Client: A loop glutamate juts toward the binder from our target, the DUF4822 domain-containing protein of Myroides oncorhynchi.

The target is: MLASVEWETTKVFDITNGVEGAKEMDKTVAPATGFSGDAYYVNSNGKAYFPKNKEGKFANGTFLITAYGDKSAVRSQGDWYVSLDGKTRTLIAKRPDGSVVFERTVSVYELTEKKFTYDIEVEGVLLRVEHEPIKK

The starting minibinder is: GESLKERMEKVEKYYEKKFEDILKRDPEFSDVFKTQMPIFLYVLENSKEPGAKEKLRRVIKRMREAFKKHNVSEELVDIMEKIVKEL

Predicted starting complex, target first:
Amino acid sequence: MLASVEWETTKVFDITNGVEGAKEMDKTVAPATGFSGDAYYVNSNGKAYFPKNKEGKFANGTFLITAYGDKSAVRSQGDWYVSLDGKTRTLIAKRPDGSVVFERTVSVYELTEKKFTYDIEVEGVLLRVEHEPIKK
Amino acid sequence: GESLKERMEKVEKYYEKKFEDILKRDPEFSDVFKTQMPIFLYVLENSKEPGAKEKLRRVIKRMREAFKKHNVSEELVDIMEKIVKEL
Repeated sequence: MLASVEWETTKVFDITNGVEGAKEMDKTVAPATGFSGDAYYVNSNGKAYFPKNKEGKFANGTFLITAYGDKSAVRSQGDWYVSLDGKTRTLIAKRPDGSVVFERTVSVYELTEKKFTYDIEVEGVLLRVEHEPIKK
Repeated sequence: GESLKERMEKVEKYYEKKFEDILKRDPEFSDVFKTQMPIFLYVLENSKEPGAKEKLRRVIKRMREAFKKHNVSEELVDIMEKIVKEL
């Protein structure tokens, strides 16, 4: 599902005080973290299930996050996986030598062929980050 | 009058340029800066909301830890602290 679509962040909401009437933020300056941008996921070996990687962790494949509309402007890259129950997605950001920069887990709110939405908390601000397929 | 957010945006642009090299070469520092700084500006704009000062101080703490770890001048973080004290 994630790997079948190239994703663009479309909207970011501050849902700290609930979803109803939540304030929408400008996605270009929104703190949807260093991951805001276009997102590309590649499946490992064509498997749809969560194979363990060499470190014994589940990894669905590799990811790339770039500046909006510029695939050459890399913001983050590494490994990704989805939890066995499908409720969380984790990114393991890596340097070229394979060392880990950070691990970041988000709660998946919605994932279809046309919509990918997750929730993430940053310093007491709970954000809902919506994605749609990159328009061509 | 210039708002506190507007003053801080000018400061952020100045320091983002000053930090250009480390922001490109160090993904850990870059992630912290690019995550925390937008949160600071957002919360500052909404500084009358309950808990705003606490959130701003958490950002300051996180950024100061990263600046120390990467041996970067803490001048920007000191300015951020002064802005919070004006609230």

Consultant: That is target Glu123, which meets the binder's second and third helices. Helix 2 supplies most of the interface, reaching from target Arg95 and Val101 to Asp14 and Lys23. Nothing here is measured; structures and binding effects alike are a model's predictions. Each mutant is compared with the parent, the best binder so far.

Client: Take Glu28→Arg/Arg58→Gln. Glu28, on helix 2, forms a salt bridge with target Arg95 and lies against Val101. Arg58, on helix 3, rests on target Glu123 and hydrogen-bonds to its backbone.

Consultant: Predicted affinity decreases sharply, and the model cannot place the binder reliably. Putting one arginine opposite another while removing a positive charge beside a glutamate probably spoils the charge matching, though either swap could dominate.

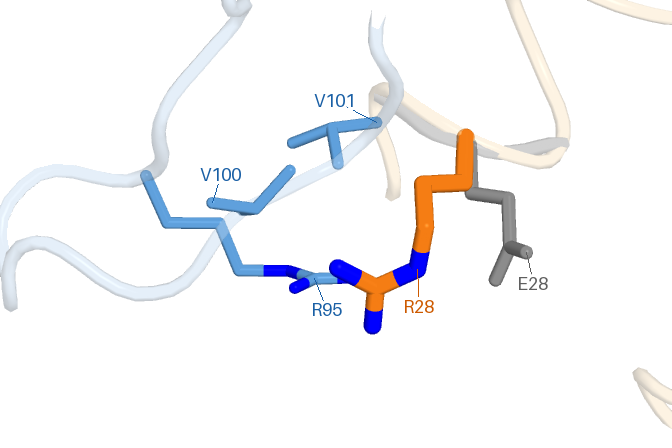
Glu28→Arg overlaid on the parent's pose, with the old side chain gray, the new one orange, and target Arg95, Val100 and Val101 blue. Dashes in these pictures mark polar contacts in a single prediction; only those that persist from model to model count as bonds in the text.

Client: What about Pro27→Ile/Lys34→Tyr, both on helix 2? Pro27 sits against target Val101, and Lys34 grazes target Thr33.

Consultant: This mutant ranks higher and becomes the parent. Ile27 keeps the Val101 contact, while Tyr34 leans on target Arg75 and makes a backbone-to-backbone hydrogen bond with target Ser36. Binder Asp31 and Thr35 pick up target Phe35 and Gly34 respectively, and binder Arg58 gains a salt bridge to Glu123. The helix may seat more closely, but neither swap can be credited alone.

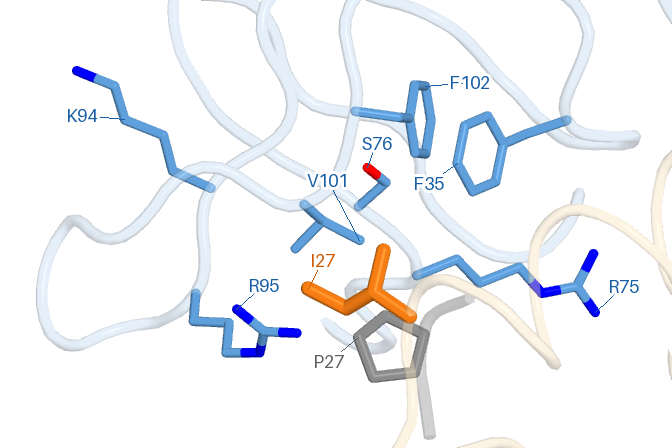
Pro27→Ile among target Arg75, Arg95, Val101 and Phe102.

Client: And Ser30→Trp/Thr35→Leu, on the same helix? Ser30 just reaches target Arg75. Thr35 touches target Gly34 and Val122, hydrogen-bonding to the glycine's backbone.

Consultant: It ranks lower. Trp30 finds no lasting partner, and Leu35 lies against target Gly34 and Phe35 without the hydrogen bond. Binder Asp26 gains a salt bridge to target Arg95, but that seemingly cannot offset the unused bulk or the missing hydroxyl.

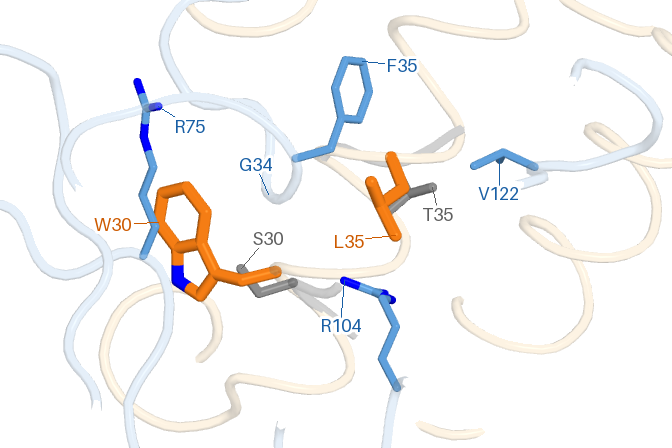
Ser30→Trp/Thr35→Leu with target Gly34, Phe35, Arg75 and Val122.

Client: How does Tyr42→His/Asn46→Tyr fare? Tyr42, on helix 2, hydrogen-bonds to target Asp14 and touches Met25. Asn46, in the following loop, brushes target Lys23.

Consultant: Predicted affinity increases, and both swaps carry forward. His42 preserves the tyrosine's contacts, Tyr46 settles against Lys23, and binder Glu49 forms a salt bridge with that lysine. Binder Thr35 trades target Gly34, hydrogen bond included, for target Phe35. A ring along the lysine's hydrocarbon stem and an acid at its tip plausibly suit it, although the swaps are not tested separately.

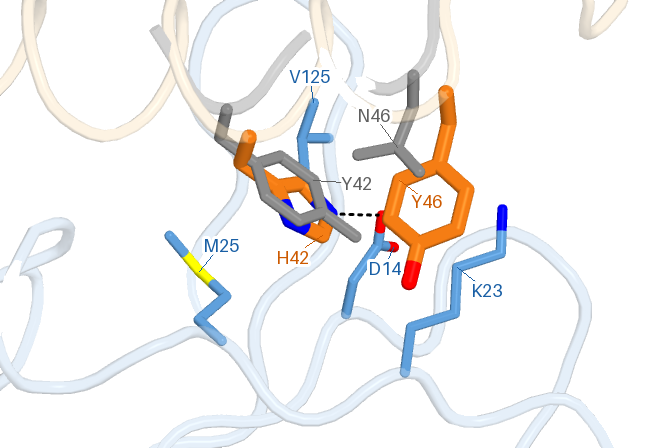
Tyr42→His/Asn46→Tyr beside target Asp14, Lys23 and Met25.

Client: Consider Glu49→Tyr/Lys55→Leu. Glu49 makes that bridge from the loop to target Lys23, and Lys55, on helix 3, touches target Gly124.

Consultant: The mutant ranks far lower, with no dependable bound arrangement. Losing the bridge may matter, as may replacing two charged side chains with greasier ones.

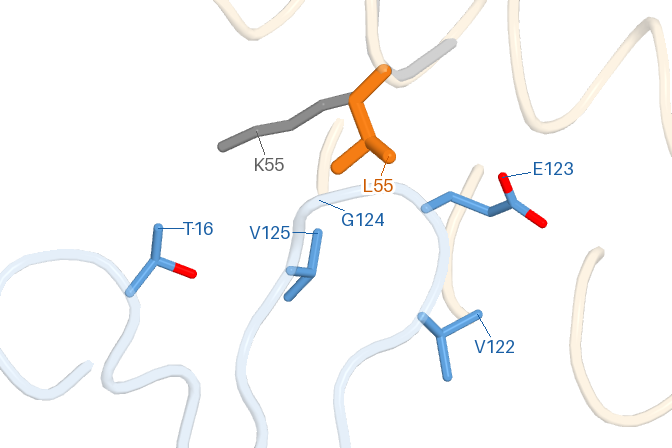
Lys55→Leu overlaid on the parent's pose, near target Glu123, Gly124 and Val125.

Client: What of Ile39→Glu/Glu49→Arg? Ile39, on helix 2, nestles against target Val122 and Val125, while Glu49 pairs with target Lys23.

Consultant: There is a large decrease in predicted affinity, and the binder's placement becomes uncertain. Both swaps look costly: a carboxylate among valines gives up water without gaining a partner, and arginine should repel the lysine.

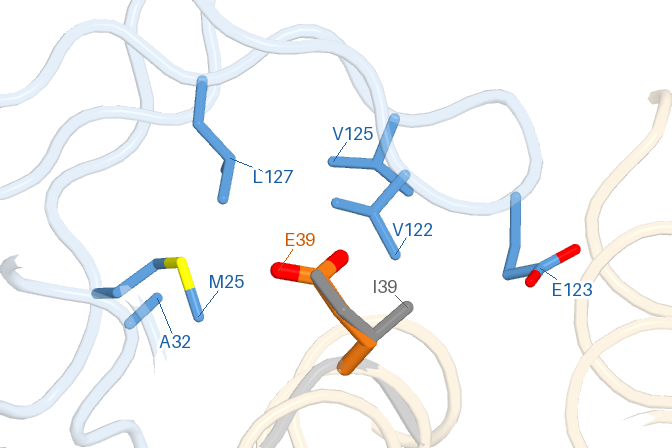
Ile39→Glu overlaid on the parent's pose, facing target Val122, Val125 and Leu127.

Client: Then Lys5→Arg/Gln36→Glu? Lys5, on helix 1, skims target Asp26 and Val29. Gln36, on helix 2, hydrogen-bonds to target Glu123.

Consultant: The ranking is essentially unchanged, so the parent stays. Arg5 grazes Val29. Glu36 still touches Glu123, now acid against acid, and binder Arg58 loses its salt bridge there. Those changes look unfavorable, so the contacts don't explain the tolerance.

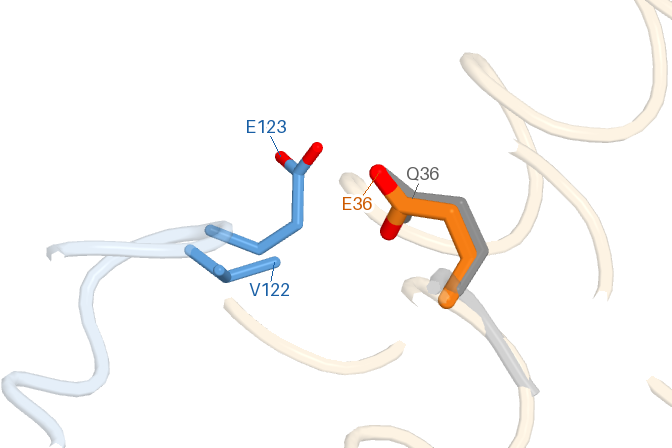
Gln36→Glu beside target Val122 and Glu123.

Client: How about Asp31→Glu/His42→Arg? Asp31, on helix 2, lies against target Phe102 and pairs with Arg104. His42 hydrogen-bonds to target Asp14 and touches Met25.

Consultant: It ranks much lower, and no trustworthy complex emerges. The charges look suitable, so I suspect that one or both longer side chains fail to fit.

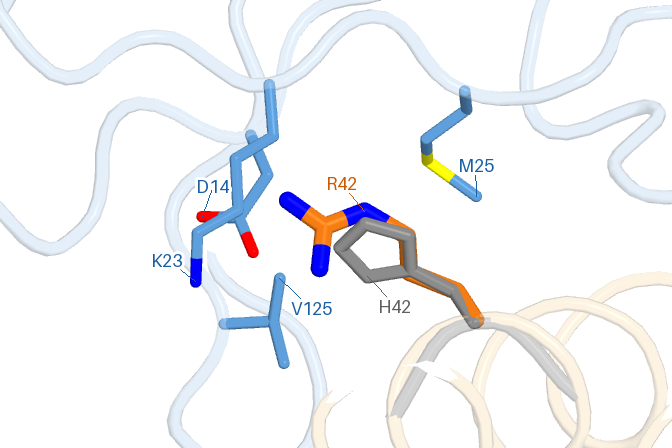
His42→Arg overlaid on the parent's pose, with target Asp14, Lys23 and Met25.

Client: What does Glu16→Met do? That helix 1 glutamate has a salt bridge to target Arg75.

Consultant: It increases predicted affinity, giving a new parent. Met16 has no persistent target contact, so the interface offers no clear explanation. Methionine favors helices and might steady the binder, or shedding a charge might help, but both are guesses.

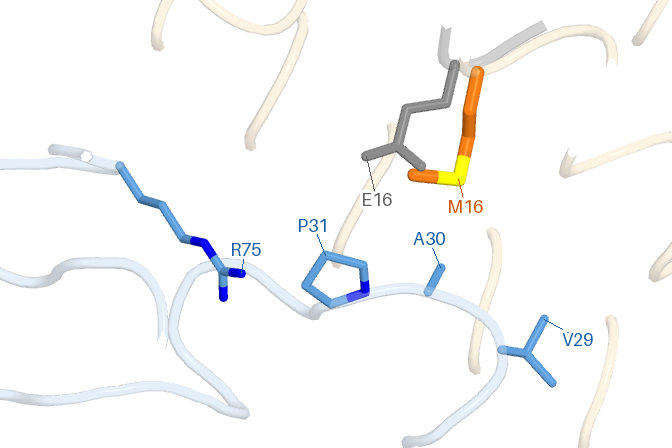
Glu16→Met with target Val29, Ala30, Pro31 and Arg75.

Client: And Glu28→Gly/Leu41→Lys, on helix 2? Glu28 still engages target Arg95 and Val101, and Leu41 touches target Val29.

Consultant: Predicted affinity decreases. Gly28 has no bridge to Arg95 and scarcely reaches Val101, while Lys41 keeps Val29. Binder Pro38 picks up target Ala30, but binder Lys5 loses a salt bridge it has in the parent with target Asp26. Lost charge pairs and glycine's tendency to loosen helices are plausible causes.

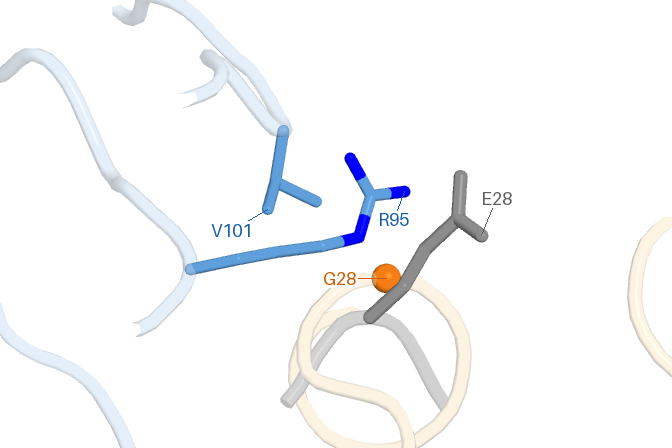
Glu28→Gly opposite target Arg95 and Val101.

Client: What happens with Met16→Tyr/Tyr34→Gln? Met16 has no regular partner, and in this parent Tyr34 only brushes target Ala32 and Thr33.

Consultant: Predicted affinity holds about level, and the parent is retained. Tyr16 also lacks a stable contact, while Gln34 hydrogen-bonds to target Gly34, backbone to backbone. Such a bond needs no particular side chain, which may explain the latitude at binder position 34.

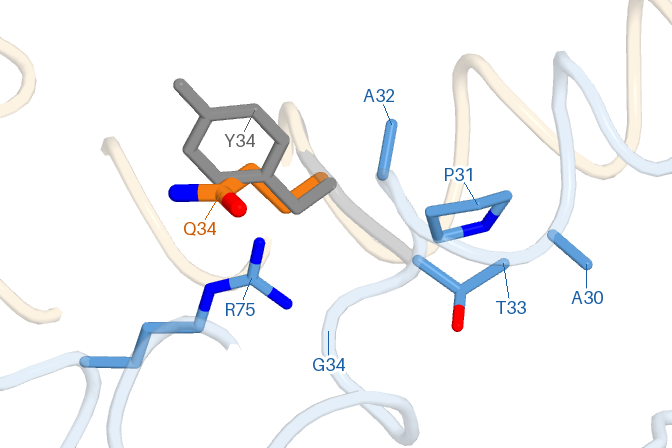
Tyr34→Gln near target Ala32, Thr33, Gly34 and Arg75.

Client: Take Asp31→Glu/His42→Asn. Asp31 meets target Phe102 and Arg104, and His42 hydrogen-bonds to target Asp14 while touching Lys23 and Met25.

Consultant: This one ranks far lower, and the model settles on no convincing placement. Both mutants containing Glu31 fare badly, casting suspicion on its extra methylene. Both also remove His42, however, so losing that ring could equally be responsible.

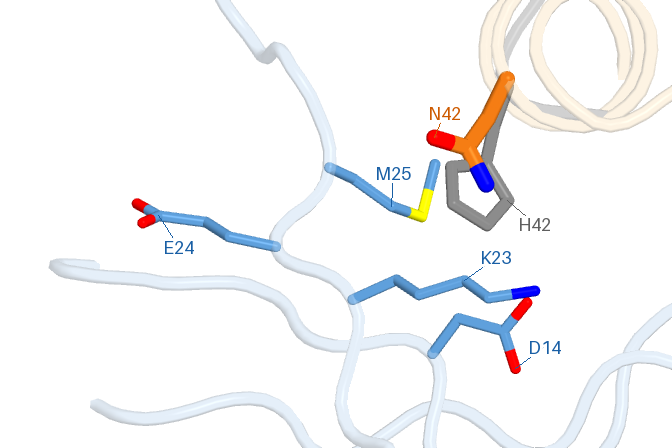
His42→Asn overlaid on the parent's pose, beside target Asp14, Lys23 and Met25.

Client: What about Ile27→Val/Lys55→Glu? Ile27 touches target Val101, and Lys55 lies along target Gly124 and Val125.

Consultant: Predicted affinity decreases steeply, leaving no reliable contacts to read. Valine trims only one carbon, whereas Glu55 reverses a charge near target Glu123. The reversal seems the likelier cause, though it isn't isolated.

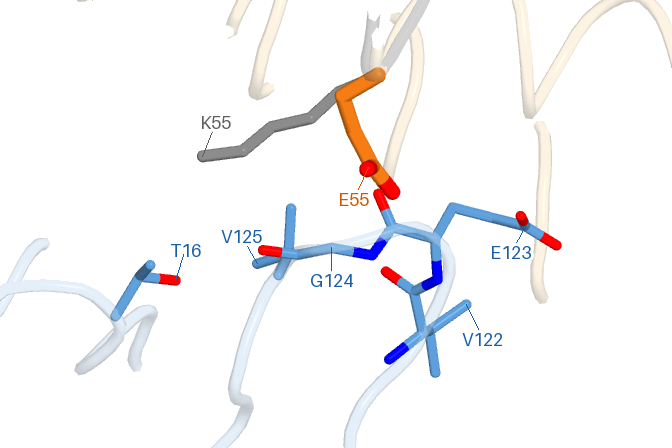
Lys55→Glu overlaid on the parent's pose, by target Glu123, Gly124 and Val125.

Client: And Asp31→Tyr alone, replacing the acid that sits on target Phe102 and pairs with Arg104?

Consultant: The mutant ranks lower. Tyr31 keeps the Phe102 contact but loses the salt bridge. Because this is a single swap, it suggests more directly that a small acid serves here better than an aromatic ring.

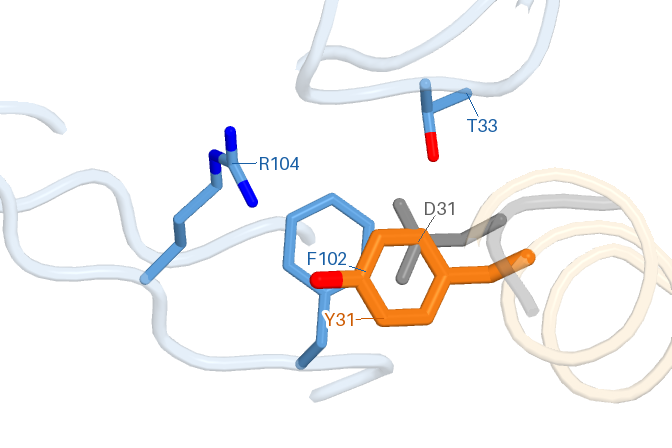
Asp31→Tyr with target Thr33, Phe102 and Arg104.

Client: How does Tyr46→Leu/Arg58→Lys compare? Tyr46 rests on target Lys23, and Arg58 forms a salt bridge with target Glu123.

Consultant: Here predicted affinity decreases. Leu46 leaves Lys23 and merely grazes target Asp14, while Lys58 touches Glu123 without bridging. Binder Thr35 gains target Val122, and binder Lys55 loses target Val125. Preserving hydrophobicity and charge is apparently insufficient; the flat ring, arginine's reach, or both may matter.

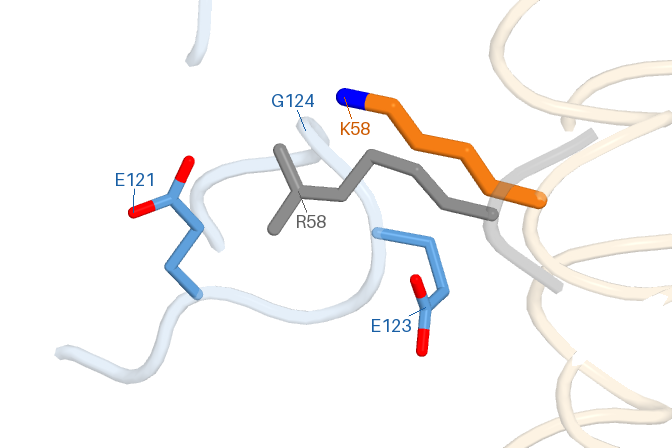
Arg58→Lys beside target Glu121, Glu123 and Gly124.

Client: Consider Ile27→Lys/Glu49→Asp. Ile27 lies against target Val101, and Glu49 pairs with target Lys23.

Consultant: It ranks much lower, without a credible docked structure. Lysine brings positive charge to a nonpolar contact near target Arg95, and aspartate may be too short for the Lys23 bridge. Either could account for the drop.

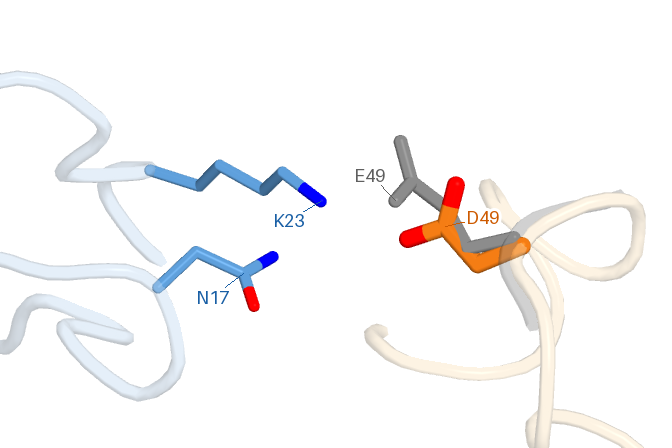
Glu49→Asp overlaid on the parent's pose, with target Asn17 and Lys23.

Client: What of Glu9→His/Val59→Ile? Glu9, on helix 1, sits near the like charge of target Asp26. Val59, on helix 3, touches target Glu123.

Consultant: It ranks lower than the parent. His9 now touches target Thr28, and Ile59 stays against Glu123. Removing a repulsion would be expected to help, so the contacts leave this result unexplained.

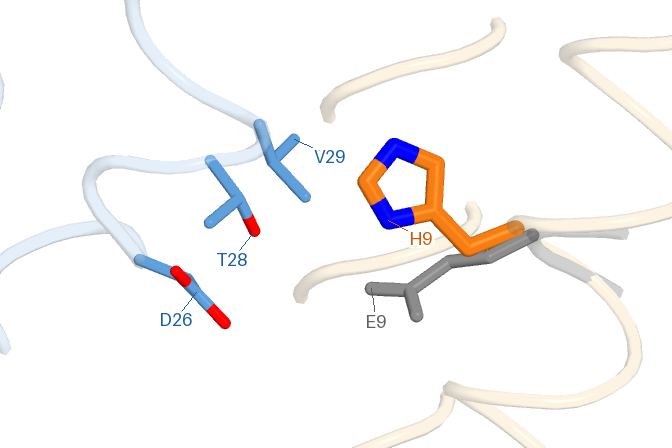
Glu9→His near target Asp26, Thr28 and Val29.

Client: Which design comes out best overall?

Consultant: The one carrying Glu16→Met/Pro27→Ile/Lys34→Tyr/Tyr42→His/Asn46→Tyr. It ranks far higher than the start, and its interface is predicted with confidence.

Its sequence is: GESLKERMEKVEKYYMKKFEDILKRDIEFSDVFYTQMPIFLHVLEYSKEPGAKEKLRRVIKRMREAFKKHNVSEELVDIMEKIVKEL

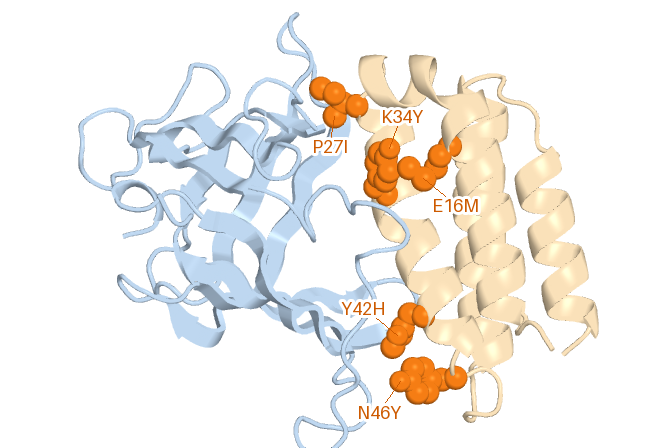
The whole final complex, with the target pale blue, the binder pale orange, and side chains that differ from the start as orange spheres.

Client: So what does this target want from a binder?

Consultant: The predictions favor a helix with nonpolar contacts flanked by matched charges. Binder Ile27 covers target Val101, and binder Ile39 meets target Val122, Val125 and Leu127. Binder Glu28, Asp31 and Glu49 answer target Arg95, Arg104 and Lys23 respectively. Binder His42 offers a hydrogen bond to target Asp14, and binder Tyr46 lays a ring against Lys23. Around the target's Glu123 loop, binder Lys55 and Arg58 supply long, positive side chains. Binder positions 5, 34 and 36 appear more forgiving, and position 16 does better with methionine than glutamate.

The predictions argue against reversing those matched charges, putting charge on the isoleucines' nonpolar patches, or adding bulk that finds no partner. They also caution against treating similar residues as interchangeable, especially at binder positions 31, 49 and 58. Most of this rests on paired swaps, so the firmest single lesson at the interface is to keep a small acid opposite target Arg104.